# Fitting a minibinder to a PilZ domain

How can a small helical protein cover exposed nonpolar side chains without stranding the charged and polar groups beside them? That is the problem posed by this site on a PilZ domain-containing protein from Thiotrichales, where loops, strands and a helix meet. Every structure and every outcome described here is computed, and none is measured.

Target sequence: MKEMRRTERVVPAQQPSGKLVLSVKGQKFDVKSVRDVSPFGIGVCIEHHVVKDEEVRLNYQTEAGNGQVYGVVAWHAPMKSDDDSSAVSLFRIGICLKPENVESNLNFYRLMVE

Starting binder, 92 residues: NFEELVKNLNWMQVVKPHLEEAIKGGMPKKSVDIAVKAMMKIMMKALPKEIKKELIKLNKKELKKLDKEIKKGKGLKAFKKFIKLLEKKMSQ

Here is the predicted structure of the unmutated complex.
């Protein structure tokens, strides 16, 4: 992996090819896109509202392997839509990963960026 | 297992700037200490057996000092010292 700049989060060049699912309060939601990723946090877009401090789980399944991480919602915001397609609202979600699970977090990060 | 060692060291050099950014973004000090302790354990586990034994034998006092620094809430400082220790050993 090429060396990254010290102060910038990794923005994937392409969306991850695996299946990424967010679980909150026993409900599962497909992650529509990944905005950024690091071993300590991940930014995602989902079609469901969440609130700050909600505990979440992320599951990522690929042919190369699977990863599961736990975190809490650090921030959220609605996404602006310029289209008149108002059937579903998108939300940007910033998730802070639980630090005690560093090995799982690193494995998850590796799967997402490699 | 030279390739695995090089890969793990590269991961830690990638992780270091992300940890620094997370701290600037408000990562709690206790969470930093937990993350550093877990990362140091992973890196030691990934070392070849003979290198791990030699590192521990030659650097017993310094490694104990890093554990004390983590317990005192100086996790990032301890992590930076640990990385330098590994880099020095790998350059020999």
């Amino acid at each position: 992996m090429k060396e990254m700049r010290r102060t910038e989060r990794v923005v994937p060049a392409q969306q991850p090819s695996g299946k990424l699912v967010l679980s909150v309060k026993g409900q599962k939601f497909d992650v529509k896109s990944v905005r950024d990723v690091s071993p300590f946090g991940i930014g995602v877009c989902i079609e469901h509202h969440v609130v700050k401090d909600e505990e979440v789980r992320l599951n990522y399944q690929t042919e190369a392997g699977n990863g599961q991480v736990y975190g809490v919602v650090a921030w959220h915001a609605p996404m602006k839509s310029d289209d008149d397609s108002s059937a579903v609202s998108l939300f940007r979600i910033g998730i802070c990963l639980k630090p005690e699970n560093v090995e799982s977090n690193l494995n998850f990060y590796r799967l997402m960026v490699e | 297992n030279f390739e695995e060692l090089v890969k793990n060291l590269n991961w830690m050099q990638v992780v270091k700037p992300h940890l620094e950014e997370a701290i600037k973004g408000g990562m709690p000090k206790k969470s930093v200490d937990i993350a550093v302790k877990a990362m140091m354990k992973i890196m030691m586990k990934a070392l070849p057996k003979e290198i791990k034994k030699e590192l521990i034998k030659l650097n017993k006092k310094e490694l104990k000092k890093l554990d004390k620094e983590i317990k005192k809430g100086k996790g990032l400082k301890a992590f930076k010292k640990f990385i330098k220790l590994l880099e020095k050993k790998m350059s020999q």

The binder begins with its first two helices against the target. Each substitution is made in the binder and judged against the current lead, the best design so far.

## Trial 1

Problem: Binder Met39, in helix 2, rests against target Val102. What does M39T do?

Solution: It is disfavored by the calculation, and no reliable pose emerges. Short, branched threonine probably lacks methionine's reach toward this nonpolar surface. The starting design remains the current lead.

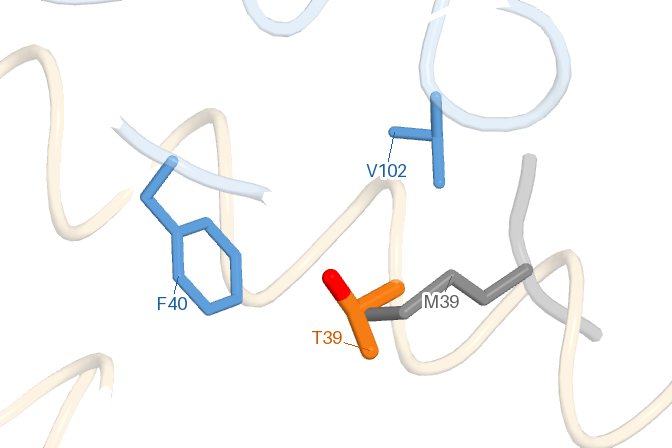
M39T near target Phe40 and Val102, with the old side chain gray, the new one orange and target residues blue. These views use one predicted model apiece and draw its polar contacts as dashes; a bond that most other predictions lack is treated as absent in the text.

## Trial 2

Problem: Binder Trp11, in helix 1, lies against target Tyr109 and Arg110. How does the smaller side chain of W11L fare?

Solution: It outperforms in silico and is carried forward. Leu11 keeps both contacts and adds target Leu106, suggesting that a compact aliphatic group settles more easily here than a broad indole.

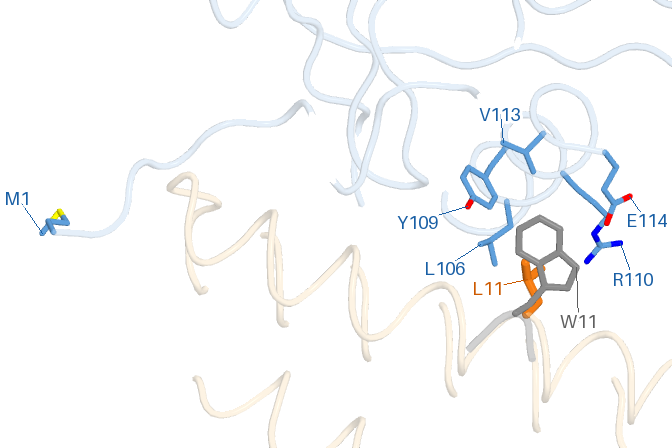
W11L with target Leu106, Tyr109 and Arg110.

## Trial 3

Problem: Binder His18, in helix 1, contacts target Ser38, Pro39 and Phe40 and hydrogen-bonds to Tyr109. In helix 2, binder Ala35 grazes target Phe40, Pro99 and Val102, while binder Ile42 meets target Val102 and Glu103. What follows from combining H18W, A35M and I42R?

Solution: The set is predicted to be severely damaging, leaving no dependable pose, and is dropped. Every side chain grows, so crowding is plausible, but no single substitution can be blamed.

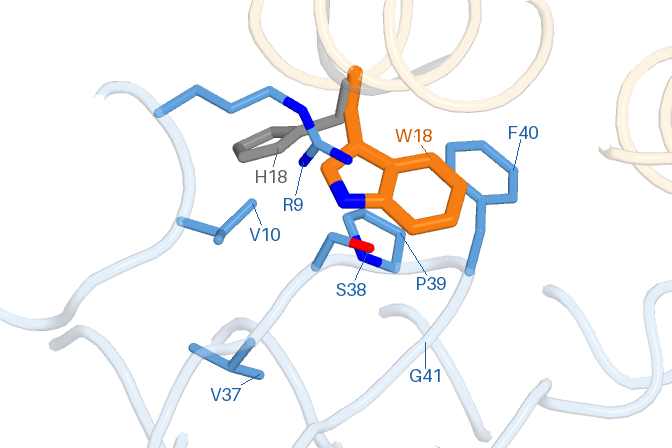
H18W, laid onto the earlier design's pose, with target Ser38, Pro39 and Phe40.

## Trial 4

Problem: In the current lead, binder Met39 touches target Phe40 as well as Val102. Is an aromatic ring, M39F, suitable here?

Solution: The variant underperforms in silico, so methionine stays. Phe39 keeps Val102 but loses target Phe40. Taken with threonine, this suggests that the position needs length and flexibility together.

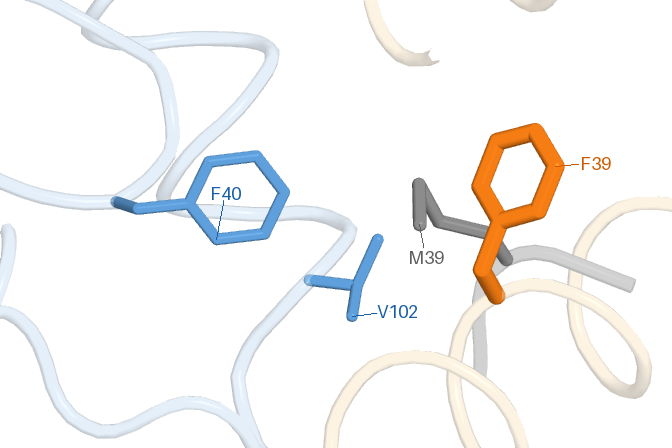
M39F with target Phe40 and Val102.

## Trial 5

Problem: Binder Val15, in helix 1, sits against the target loop at Pro39 and Phe40. What happens with V15Q?

Solution: The calculation strongly disfavors it and finds no convincing pose. Glutamine's longer side chain may simply have no room against the loop. Valine is retained.

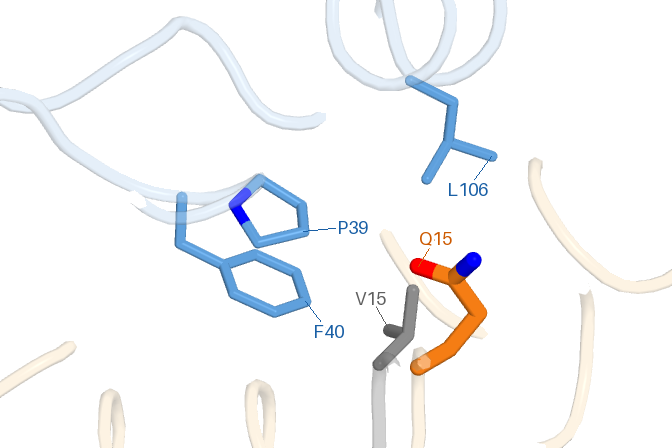
V15Q, laid onto the earlier design's pose, with target Pro39, Phe40 and Leu106.

## Trial 6

Problem: Binder His18 lies along target Ser38, Pro39 and Phe40 and hydrogen-bonds to Tyr109. How does H18F, on its own, compare?

Solution: It underperforms badly in silico, with no trustworthy pose, and is set aside. Phenylalanine is larger and lacks the ring nitrogens that form hydrogen bonds, and either difference could matter.

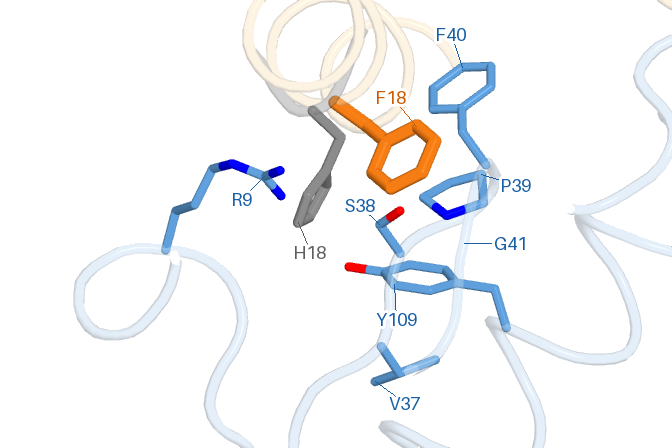
H18F, laid onto the earlier design's pose, with target Ser38, Pro39, Phe40 and Tyr109.

## Trial 7

Problem: Binder Glu21, in helix 1, only brushes target Arg9. What is the effect of removing its charge with E21Q?

Solution: The substitution is predicted to be tolerated without gain, so the current lead stands. Gln21 brushes Arg9 just as lightly, implying that the glutamate's charge contributes little.

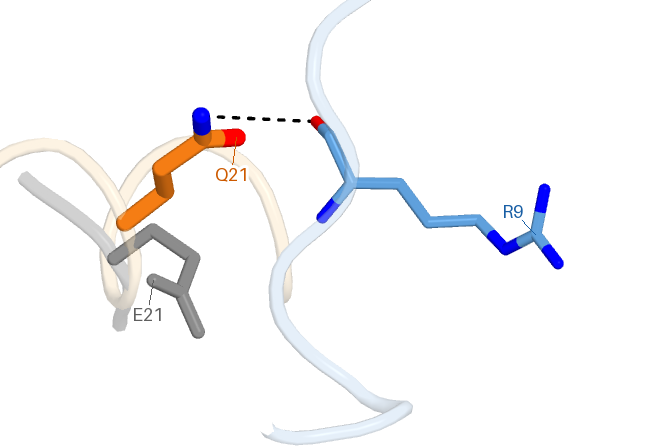
E21Q with target Arg9.

## Trial 8

Problem: Binder Glu21 grazes target Arg9, and binder Ala22, next along helix 1, touches target Phe40. In helix 2, binder Ile34 rests on target Pro99 and Glu100. What do E21R, A22Q and I34L do together?

Solution: They are heavily disfavored by the calculation, which yields no reliable pose, and none is kept. Arginine could repel target Arg9 and glutamine could crowd target Phe40, but this trial cannot separate the causes.

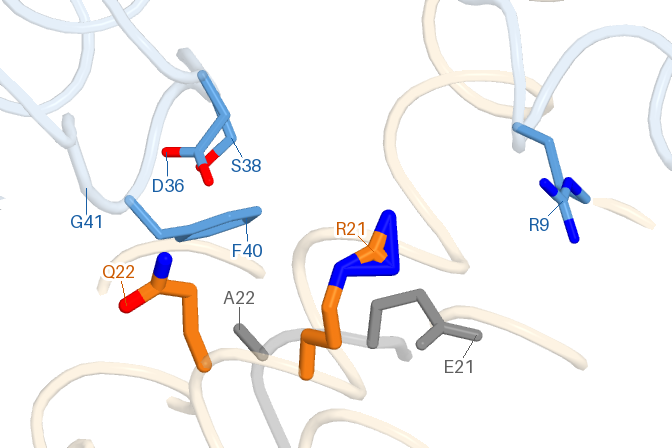
A22Q and E21R with target Arg9, Ser38 and Phe40.

## Trial 9

Problem: Consider I34L alone, at the binder position touching target Pro99 and Glu100. Does it matter where a side chain branches?

Solution: Here it does: the substitution is predicted to be damaging, though less so than the preceding set, and is dropped. Leu34 only skims those residues, and binder Val14 loses contact with target Tyr109. Isoleucine's branch near the backbone probably fills this spot better.

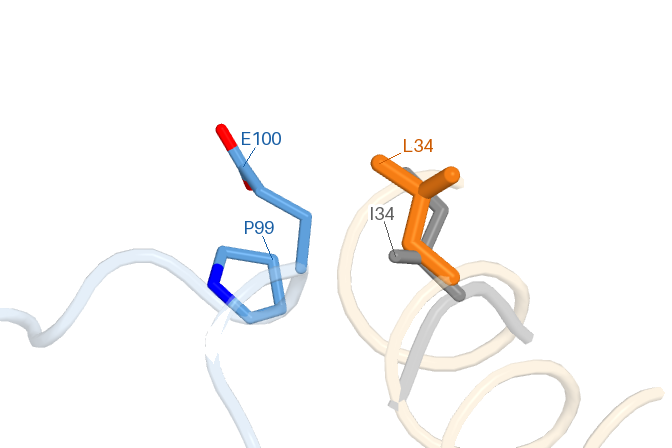
I34L with target Pro99 and Glu100.

## Trial 10

Problem: Binder Ser31, in helix 2, touches only target Pro99. What does the much bulkier S31W do?

Solution: It is favored by the calculation and joins the current lead. Trp31 spreads across target Val72, Cys96, Leu97, Lys98 and Pro99. Covering this largely nonpolar patch apparently outweighs the contacts lost between binder Val14 and target Tyr109 and between binder Ile34 and target Glu100.

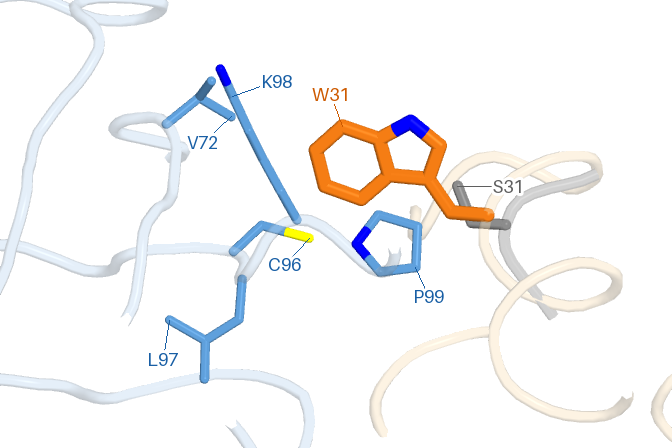
S31W with target Val72, Cys96, Leu97, Lys98 and Pro99.

## Trial 11

Problem: Binder Asn10, in helix 1, has no lasting contact with the target. What comes of adding a charge through N10E?

Solution: The substitution is predicted to be neutral and is not adopted. Glu10 finds no steady partner either, which may explain the indifference, although binder Met39 picks up target Leu106.

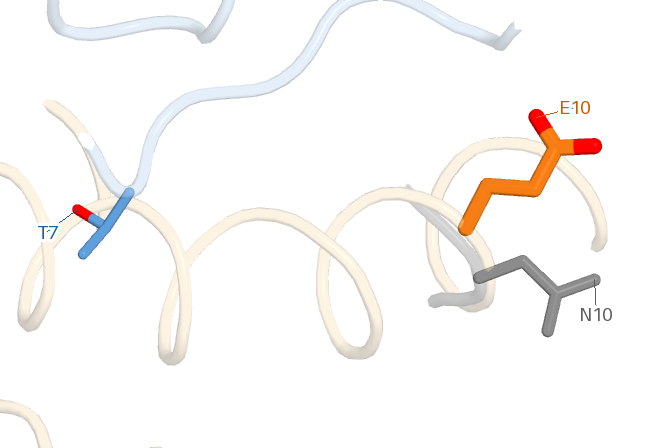
N10E with target Thr7.

## Trial 12

Problem: Binder Leu19, in helix 1, leans on target Phe40. How does L19F, pairing ring with ring, perform?

Solution: It underperforms in silico, and leucine stays. Phe19 still touches Phe40, but binder His18 loses its hydrogen bond to target Tyr109. The extra bulk may nudge its neighbor out of position.

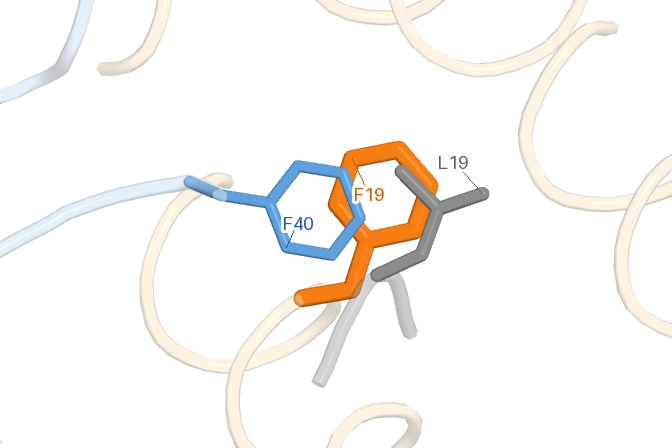
L19F with target Phe40.

## Trial 13

Problem: Binder Val15 touches target Phe40, binder Glu21 grazes target Arg9, and binder Lys89, in helix 4, has no steady target contact. What results from V15S, E21D and K89L together?

Solution: The combination is predicted to be advantageous, and all three are carried forward. Ser15 keeps the Phe40 contact, Asp21 forms a salt bridge with Arg9, and Leu89 stays off the interface. Binder Leu11 also picks up target Tyr109, and binder Met39 picks up target Leu106.

The salt bridge may help, but no substitution earns individual credit. Serine's acceptance does suggest that glutamine's trouble at position 15 is size more than polarity.

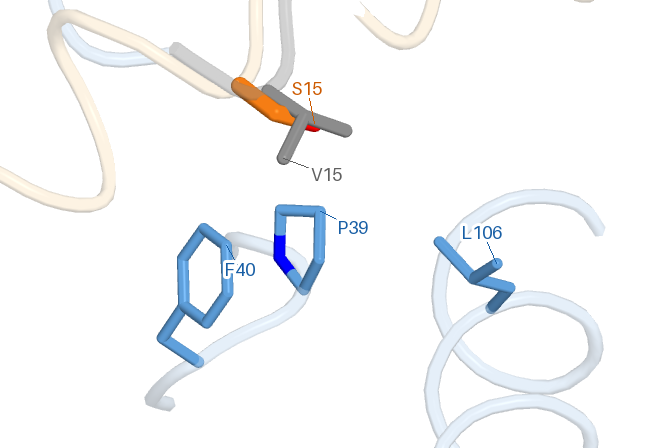
V15S with target Pro39, Phe40 and Leu106.

## Trial 14

Problem: In the current lead, binder His18 contacts target Ser38, Pro39 and Phe40, now without the Tyr109 hydrogen bond. How does H18F fare in this setting?

Solution: The calculation disfavors it again, less sharply, and histidine stays. Phe18 keeps those contacts and adds target Arg9 and Tyr109, so wider contact does not ensure a better design. A smaller, polar ring seems to suit this partly polar surface.

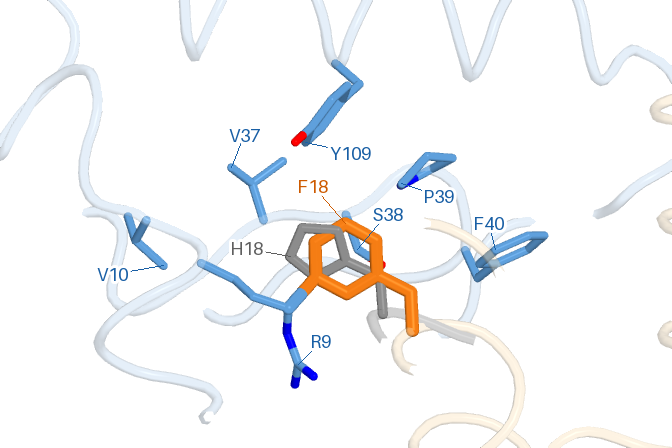
H18F with target Arg9, Ser38, Pro39, Phe40 and Tyr109.

## Trial 15

Problem: Along helix 1, binder Leu19 rests on target Phe40, binder Glu20 has no stable contact, and binder Lys24 skims target Arg5. What do L19F, E20D and K24T do jointly?

Solution: The variant underperforms by a wide margin in silico, lacks a credible pose and is discarded. L19F already carries a penalty in trial 12, and aspartate and threonine may weaken the helix, but their shares cannot be separated.

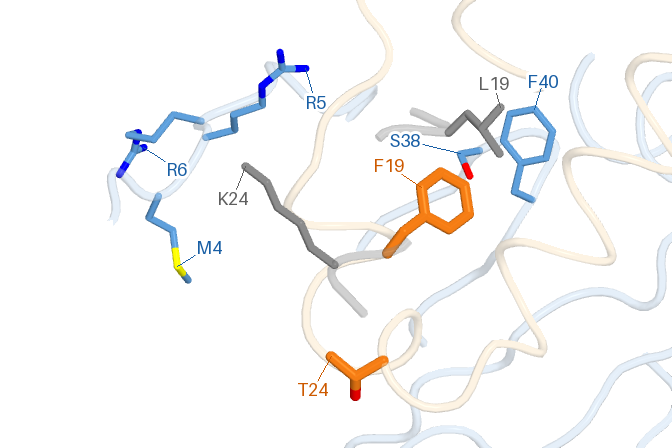
L19F and K24T, laid onto the earlier design's pose, with target Arg5, Ser38 and Phe40.

## Trial 16

Problem: Binder Trp31 covers target Val72 and the stretch from Cys96 to Pro99. With the other substitutions in place, what does the reversion W31S do?

Solution: It is predicted to be highly damaging, and no reliable pose remains. Earlier leads dock with serine here, so the design seems to have come to depend on the indole as an anchor. Tryptophan is kept.

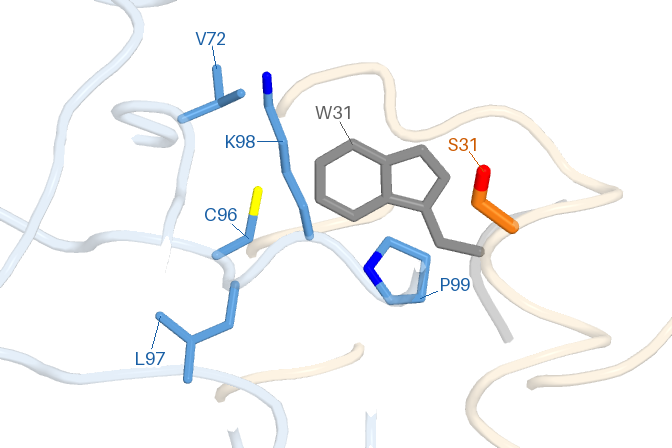
W31S with target Val72, Cys96, Leu97, Lys98 and Pro99.

## Trial 17

Problem: Binder Asn8, in helix 1, hydrogen-bonds to target Arg110. What happens when N8Q lengthens it by one methylene?

Solution: The variant outperforms in silico and becomes the current lead. Gln8 has no steady target contact, and the pose shifts. Binder Leu11 gains target Pro39, while binder His18 now touches and hydrogen-bonds to target Asp36. Binder Leu11 and Met39 both leave target Leu106, and binder Met27 leaves target Phe40.

Releasing the Arg110 bond may let the binder settle differently, though the contacts alone do not establish why this scores as an improvement.

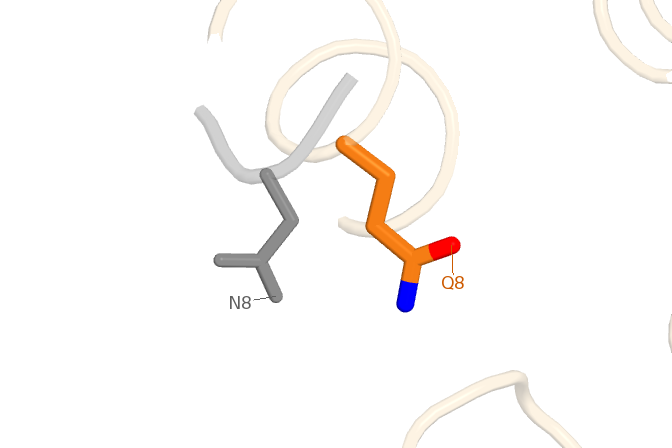
N8Q, with the old binder laid onto the new pose and no target residue close enough to draw.

## The resulting design

The best design overall carries N8Q, W11L, V15S, E21D, S31W and K89L. It far outperforms the start in silico, and its interface is predicted with confidence.

Final sequence: NFEELVKQLNLMQVSKPHLEDAIKGGMPKKWVDIAVKAMMKIMMKALPKEIKKELIKLNKKELKKLDKEIKKGKGLKAFKKFIKLLEKLMSQ

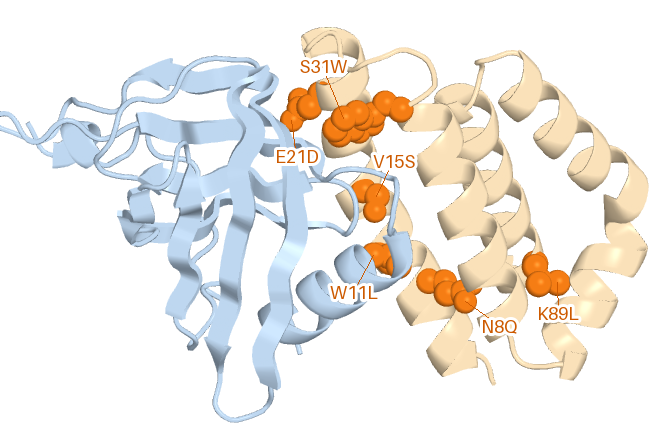
The whole final complex, with the target pale blue, the binder pale orange and side chains that differ from the start as orange spheres.

## What this target wants

The predictions favor surrounding target Phe40 with side chains of well-matched size. In the final model, binder Ser15, His18, Leu19, Ala35, Met39 and Phe79 all touch it. Position 15 appears to need a small residue, position 19 leucine, and position 39 flexible methionine, which also reaches target Pro39 and Val102. Binder Leu11 sits against target Pro39 and Tyr109.

They also favor a broad aromatic anchor at binder position 31, over target Val72 and Cys96 through Pro99, with binder Met27 alongside on target Val72, Ala74 and Cys96. Further along helix 2, binder Ile34, Ala38 and Ile42 meet target Pro99, Val102 and Glu103, respectively.

Among polar contacts, the predictions favor histidine at binder position 18, modelled as hydrogen-bonding to target Asp36, Ser38 and the backbone of Gly41. Binder Asp21 ends up bonded to target Trp75 in place of Arg9, and the backbone of binder Gly25 to target Lys52, though neither bond is tested alone.

The calculations argue against phenylalanine at binder positions 18, 19 and 39, threonine at 39, glutamine at 15, leucine at 34, and a return to serine at 31. They favor bulk over the patch beside target Pro99, and restraint around target Phe40.